User: The site on this target, the probable endolytic peptidoglycan transglycosylase RlpA from Vulgatibacter, mixes hydrophobic side chains, loop backbone and charges of both signs. How can a minibinder satisfy them together?

The target is MRMVLPLLLLSLGACATAPKPGGRPGGEPTPRTTGGPKETAPRDGTEVGMASFYARSLEGRKTASGERYDGAAATCAHRTHRFGTWLRVTRLENGKAVSCRVNDRGPFSKGRVIDLSRSLAHELGFVSKGVTKVRVEPR

The starting binder is QNFSDEERKRFADKSIGFLNSIKHDLAGGDADPELMIDALEAQIRIMKRYQGDNEELAAAIKEAEDMIEYAKQ

Predicted complex (target, then binder):
């Protein structure tokens, strides 16, 4: 299915989506109405940038969450998402997507937005390339 | 602040993990010094609140300070 994204819609509807009071995320996210009227802007919390993955030598090292890095687990590093947040990561080149749970901080680079476990990089098919362009969004 | 020894140790473990994340990005060669310095300074501020007489936190603070000096070169 092709999704056609309208370039710009001026909101003629009188019903602006009211922002809900933010509860702290705990467990599975609930659907939320994000407040932007512009459909050409990325959805709230959506990022596009480069992904990389952990070097094998980092296996078992402590992450910023206190967990140890496990290359077989579905985990990732992100600068700002709370630990335990599930993100959907879509490789733009091939459309494949994975889910990862944030358990680490970084990358501290203007160009990279996420680092994935090695198993997720294998699943997206970019281990040999080392980096790939992705879209990252809350799941 | 009056943290227990267990709370300080748990935070020291997280601080070590944070520094590992910084070292990983330094090794990658595309680190942004401004982002790293900002993150290190924020972590140092929190580590000092937990520090007390915890030797692991003292060492982590010194390492973070050394990383900041390296990033400024």
């Amino acid at each position: 299915m092709r999704m056609v994204l309208p370039l710009l819609l001026l909101s003629l509807g009188a019903c602006a989506t009211a922002p809900k009071p933010g509860g702290r995320p705990g467990g599975e996210p609930t659907p939320r109405t994000t407040g932007g009227p512009k459909e050409t802007a990325p959805r709230d919390g959506t990022e596009v940038g480069m992904a990389s993955f952990y070097a094998r030598s980092l296996e078992g090292r402590k992450t910023a969450s206190g967990e140890r890095y496990d290359g077989a687990a579905a985990t990732c590093a992100h600068r700002t998402h709370r630990f335990g947040t599930w993100l959907r990561v879509t490789r733009l080149e091939n459309g494949k997507a994975v889910s990862c749970r944030v358990n680490d901080r970084g990358p501290f680079s203007k160009g990279r937005v996420i680092d994935l476990s090695r198993s997720l990089a294998h699943e997206l098919g970019f281990v040999s390339k080392g980096v790939t362009k992705v879209r990252v969004e809350p799941r | 602040q009056n943290f227990s020894d267990e709370e300080r140790k748990r935070f020291a473990d997280k601080s070590i993990g944070f520094l590992n994340s910084i070292k990983h990005d330094l090794a990658g060669g595309d680190a942004d010094p401004e982002l790293m310095i900002d993150a290190l300074e924020a972590q140092i501020r929190i580590m000092k609140r937990y520090q007390g007489d915890n030797e692991e936190l003292a060492a982590a603070i010194k390492e973070a300070e050394d990383m900041i000096e390296y990033a400024k070169q």

Expert: It must cover greasy surface without leaving polar groups unpartnered. Initially, binder F18, I22, L35, M36 and A39 surround target F108, while binder D13 pairs with target K62, and binder D25 and D30 with target R112. All structures and outcomes here are computed by a model, not measured.

User: What does A71L do? Binder A71, in helix 3, makes no lasting target contact.

Expert: This candidate is predicted to bind more tightly and becomes the reference, the design that further changes build on. The pose shifts, but L71 also stays off the target, so contacts don't explain the gain.

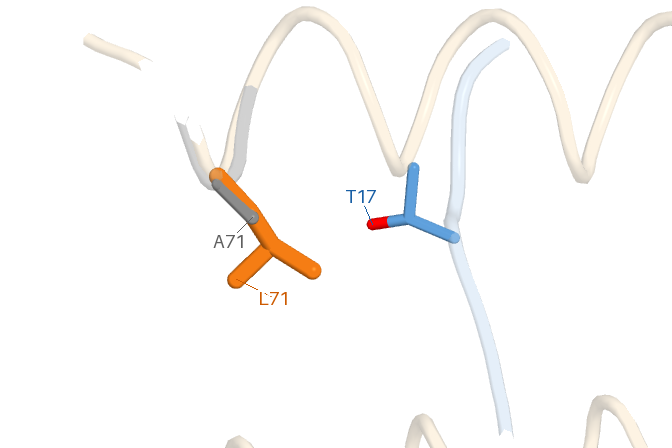
A71L near target T17, with the old binder overlaid on the new pose, the old side chain gray, the new orange and target residues blue. Dashes in these pictures mark polar contacts in a single prediction; some don't hold up in repeat predictions, and the text doesn't count them.

User: And F18L? Binder F18, in helix 1, rests against target R105.

Expert: The predicted effect is negative, so F18 stays. Leucine reaches target R105 and F108, but in a different pose, which may suit the rest of this binder less well.

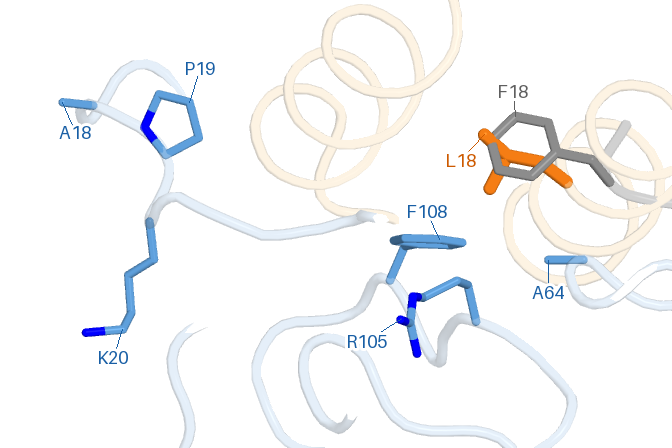
F18L with target A64, R105 and F108.

User: What about S21R+Q51K+A60L? Binder S21, in helix 1, hydrogen-bonds to target D104; the others have no stable contacts.

Expert: The modelled interface improves, and all three carry forward. R21 lies along target R105 through F108, hydrogen-bonds to the R105 backbone and forms a salt bridge with D115, despite nearby R112. Binder N20 and D25 lose their respective bonds to target K62 and R112. Arginine's reach and charge plausibly help, though its effect isn't isolated.

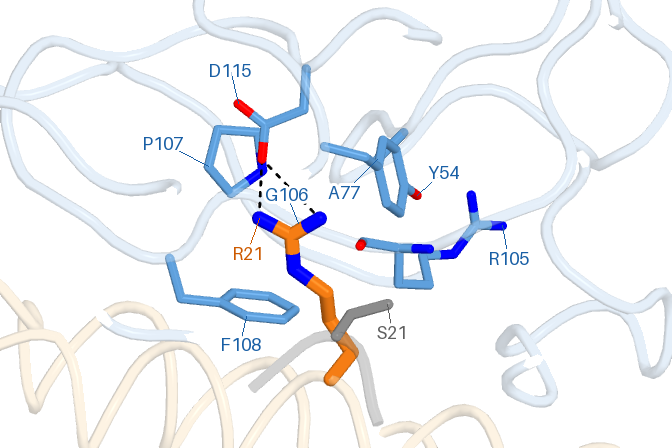
S21R with target R105, G106, P107, F108 and D115.

User: How does I22L+D32Y+A39I fare? Binder I22 and A39 touch target F108; loop residue D32 meets K110 and bonds to F108 backbone to backbone.

Expert: It is far less likely to bind, by the model, and is dropped. The binder sits differently, with all three positions disengaged. Reshaped side chains may no longer fit around F108.

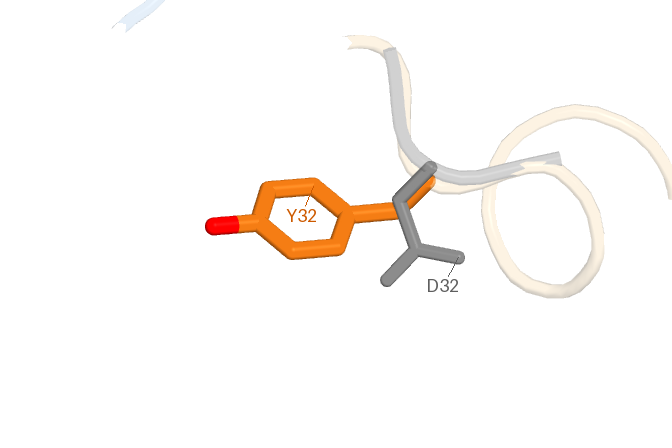
D32Y, old binder overlaid on the new pose, with no target residue close enough to draw.

User: And G17I+A42E+Y70F? Binder G17, in helix 1, grazes target K62, T63 and A64; the others lack steady contacts.

Expert: The modelled interface deteriorates sharply, and the reference stands. No reliable placement emerges. Isoleucine may crowd a spot where glycine fits, but the other changes could contribute.

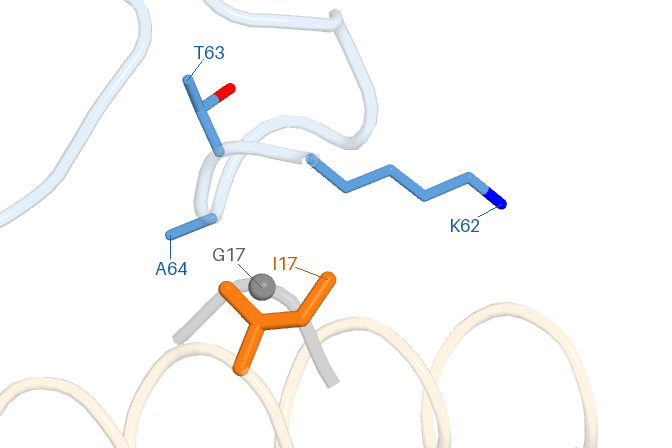
G17I with target K62, T63 and A64.

User: What of G17R+K23D+Y70R? Of the old residues, only G17 brushes the target.

Expert: The predicted effect is strongly negative, so these are discarded. The model cannot place the binder with certainty. Bulk at position 17 is again a suspect, though position 70 also changes both times.

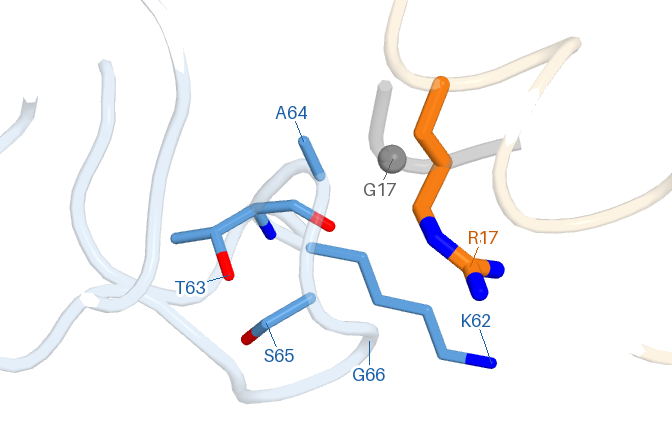
G17R with target K62 through G66.

User: What happens with F18Y+R21M+A39E? Binder F18 touches target A64 and R105, R21 pairs with D115, and A39 meets F108.

Expert: Binding is predicted to be much weaker, with no dependable pose, and nothing is kept. Methionine cannot form arginine's salt bridge, and glutamate brings charge toward an aromatic ring; either could hurt.

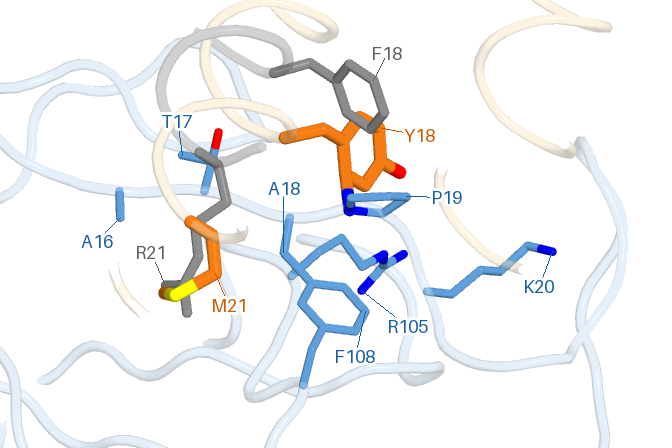
R21M and F18Y with target R105, F108 and A16 through K20.

User: And D30E+M36W+Y70F? Binder loop residue D30 touches target S109, M36 in helix 2 touches F108, and Y70 has no regular partner.

Expert: The modelled interface deteriorates greatly, leaving the reference in place. In a different pose, E30 and W36 lose contact while F70 meets target R79 and F108. Tryptophan may be too large for the original arrangement.

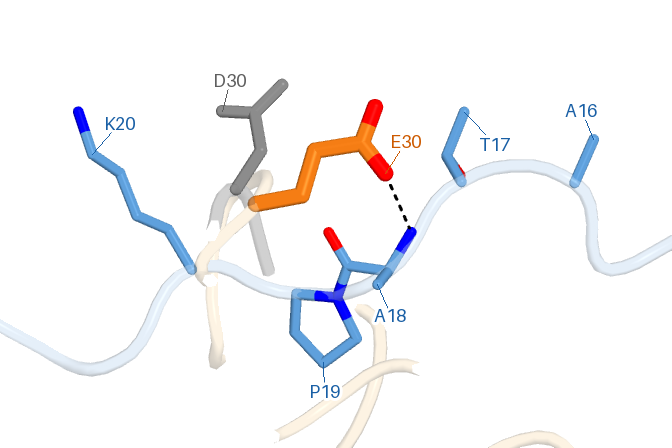
D30E near target A16 through K20, with the old binder overlaid on the new pose.

User: How about K14A+D25N+A39S? Binder K14 touches target S65, D25 hydrogen-bonds to the F108 backbone, and A39 lies against F108.

Expert: This candidate is predicted to bind more weakly and is set aside. In its new pose, A14 meets target K62, S39 bonds to the R79 backbone, and N25 and S39 touch F108. Losing the hydrogen bond at position 25 may contribute.

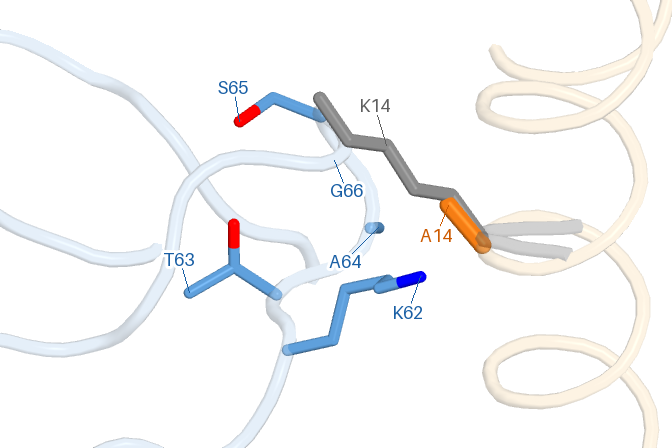
K14A with target K62 through G66, the old binder overlaid on the new pose.

User: What does P33K do? Binder P33, in helix 2, has no persistent target contact.

Expert: Predicted binding is essentially unchanged, so proline stays. The pose shifts and binder F18 leaves target A64, but lysine finds no partner, which probably explains the indifference.

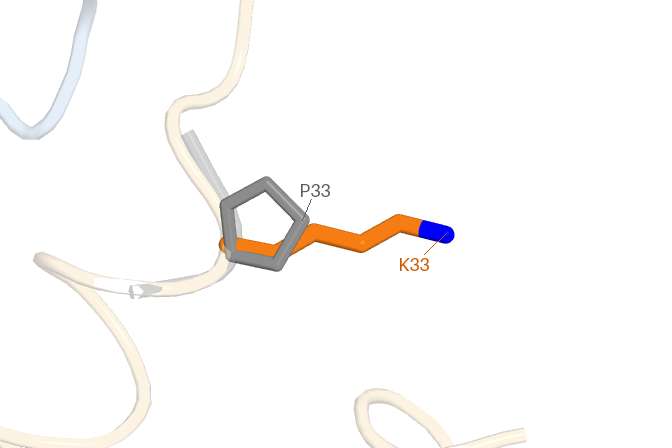
P33K, old binder overlaid on the new pose, with no target residue near enough to show.

User: And F18L on the present reference, where F18 touches target A64 and R105?

Expert: The predicted effect is neutral, and the reference holds. L18 meets target R105 and F108. Binder N20 regains its bond to the target K62 backbone, while R21 loses contact with G106, so gains and losses may cancel. Leucine's effect apparently depends on the surrounding sequence.

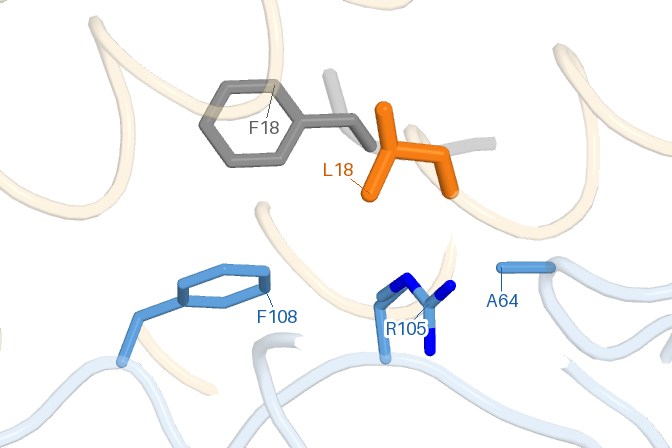
F18L with target A64, R105 and F108.

User: What about G17T alone, at the glycine skimming target K62 through A64?

Expert: By the model, it is much less likely to bind, so glycine remains. No trustworthy pose appears. This isolates position 17 and, alongside isoleucine and arginine, suggests that the helix approaches too closely for a sizeable side chain.

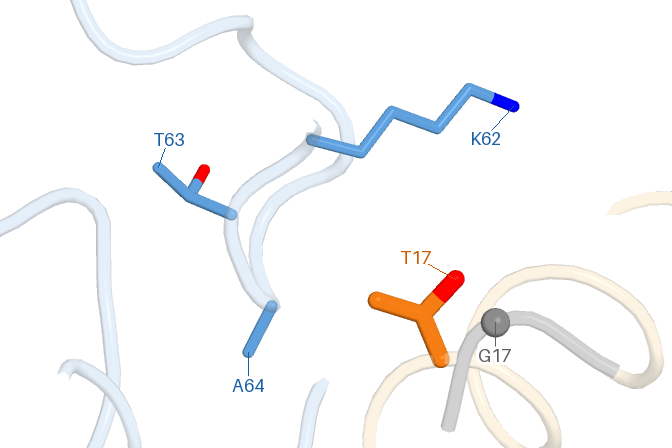
G17T with target K62, T63 and A64.

User: And K14Y+A31I+L35S? Binder K14 touches target S65, A31 skims F108 and S109, and L35 leans on R79 and F108.

Expert: The predicted effect is heavily negative, and none is retained. Y14 reaches target S65 and G66, while I31 makes only glancing contact. S35 hydrogen-bonds to R79 but leaves F108, possibly a poor trade for hydrophobic cover.

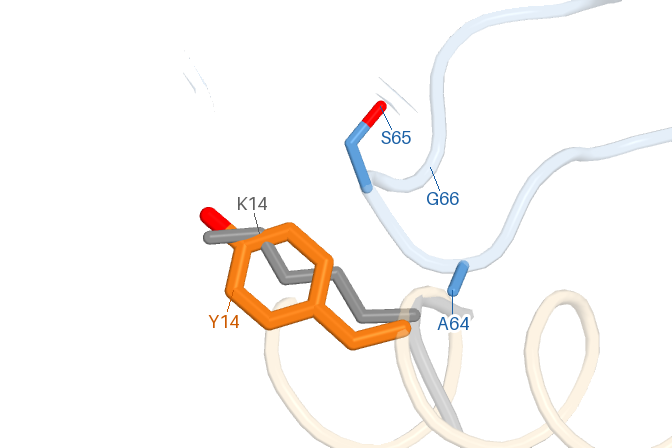
K14Y with target A64, S65 and G66.

User: How does H24N+Q43R+L60A do? Binder H24, in helix 1, touches target L58; the others lack steady partners.

Expert: The modelled interface deteriorates, so the reference stays. N24 still meets L58, and R43 gains a salt bridge with target E28. Polar asparagine may suit leucine poorly, or undoing A60L may cost something.

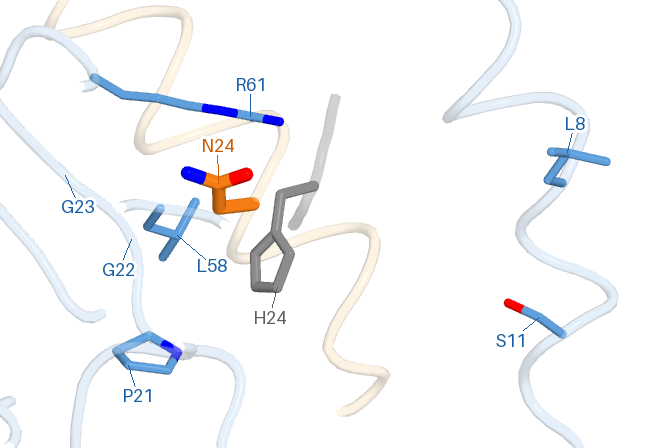
H24N with target residues including L58 and R61.

User: What about F18L+H24V+R45K? Binder F18 touches target A64 and R105, H24 touches L58, and R45 has no lasting contact.

Expert: It is predicted to bind more tightly and becomes the reference. L18 meets target R105 and F108, V24 sits against L58, and binder N20 and D25 recover their bonds to K62 and R112. Since F18L alone is neutral on the same background, the other changes probably matter, perhaps through valine's hydrophobic match with L58.

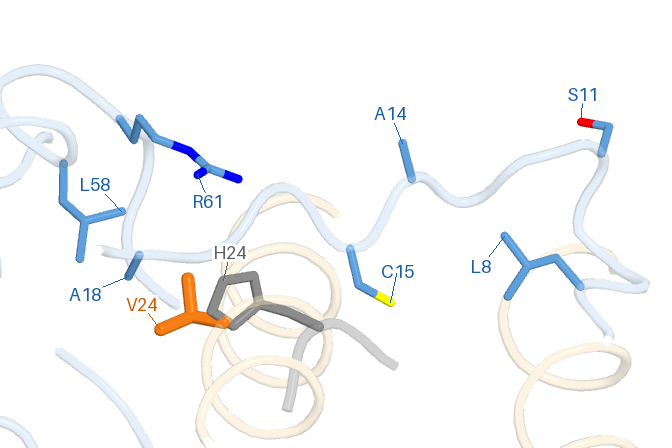
H24V with target residues including L58 and R61.

User: And N20K+R21E+A39F? Binder N20 hydrogen-bonds to target R61 and the K62 backbone, R21 pairs with D115, and A39 touches F108.

Expert: Predicted binding is far weaker, without a credible pose, and the changes are rejected. Lysine could repel R61, glutamate could repel D115, and phenylalanine could crowd F108; their effects can't be separated.

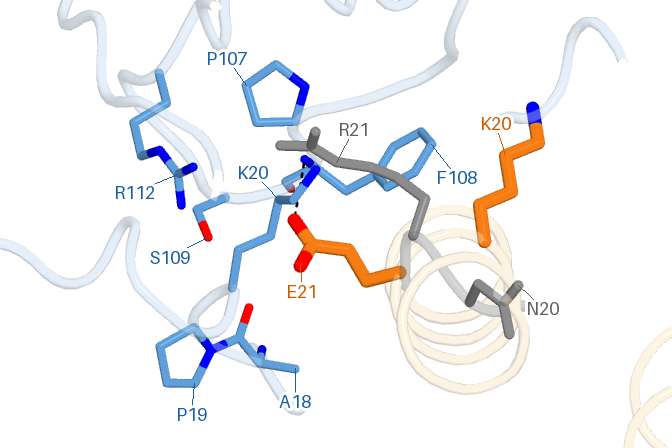
R21E and N20K with target residues including P107, F108, S109 and R112.

User: Which design is best overall?

Expert: The one carrying F18L+S21R+H24V+R45K+Q51K+A60L+A71L. It is predicted to bind far more tightly than the start, with a confidently modelled interface.

Its sequence is QNFSDEERKRFADKSIGLLNRIKVDLAGGDADPELMIDALEAQIKIMKRYKGDNEELAALIKEAEDMIEYLKQ

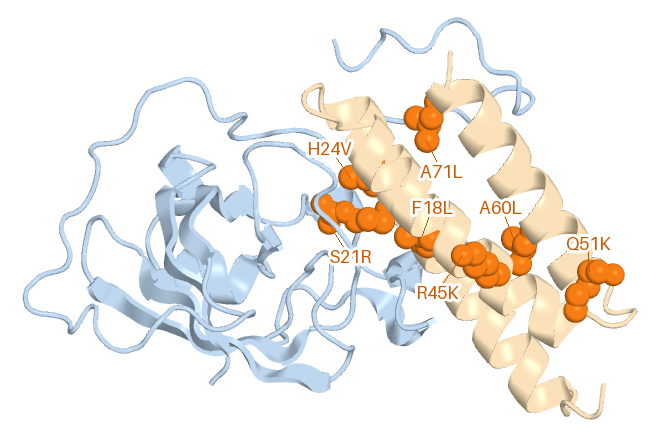
The whole final complex, with the target pale blue, the binder pale orange and side chains that differ from the start as orange spheres.

User: What does this target want from a binder?

Expert: The predictions favor hydrophobic cover around target F108, supplied by binder L18, I22, L35, M36 and a small A39, plus V24 against target L58. They favor glycine at binder position 17, beside target K62 through A64, and arginine at 21, reaching target D115.

Polar partners complete the modelled interface: binder D13 pairs with target K62, N20 bonds to R61 and the K62 backbone, acidic D25 and D30 meet R112, and the D32 backbone bonds to that of F108.

The clearest thing to avoid is bulk at position 17. The predictions also disfavor candidates that remove the positive charge at 21, enlarge 36 or 39, or make 35 or 39 polar, though that evidence comes only from combined changes.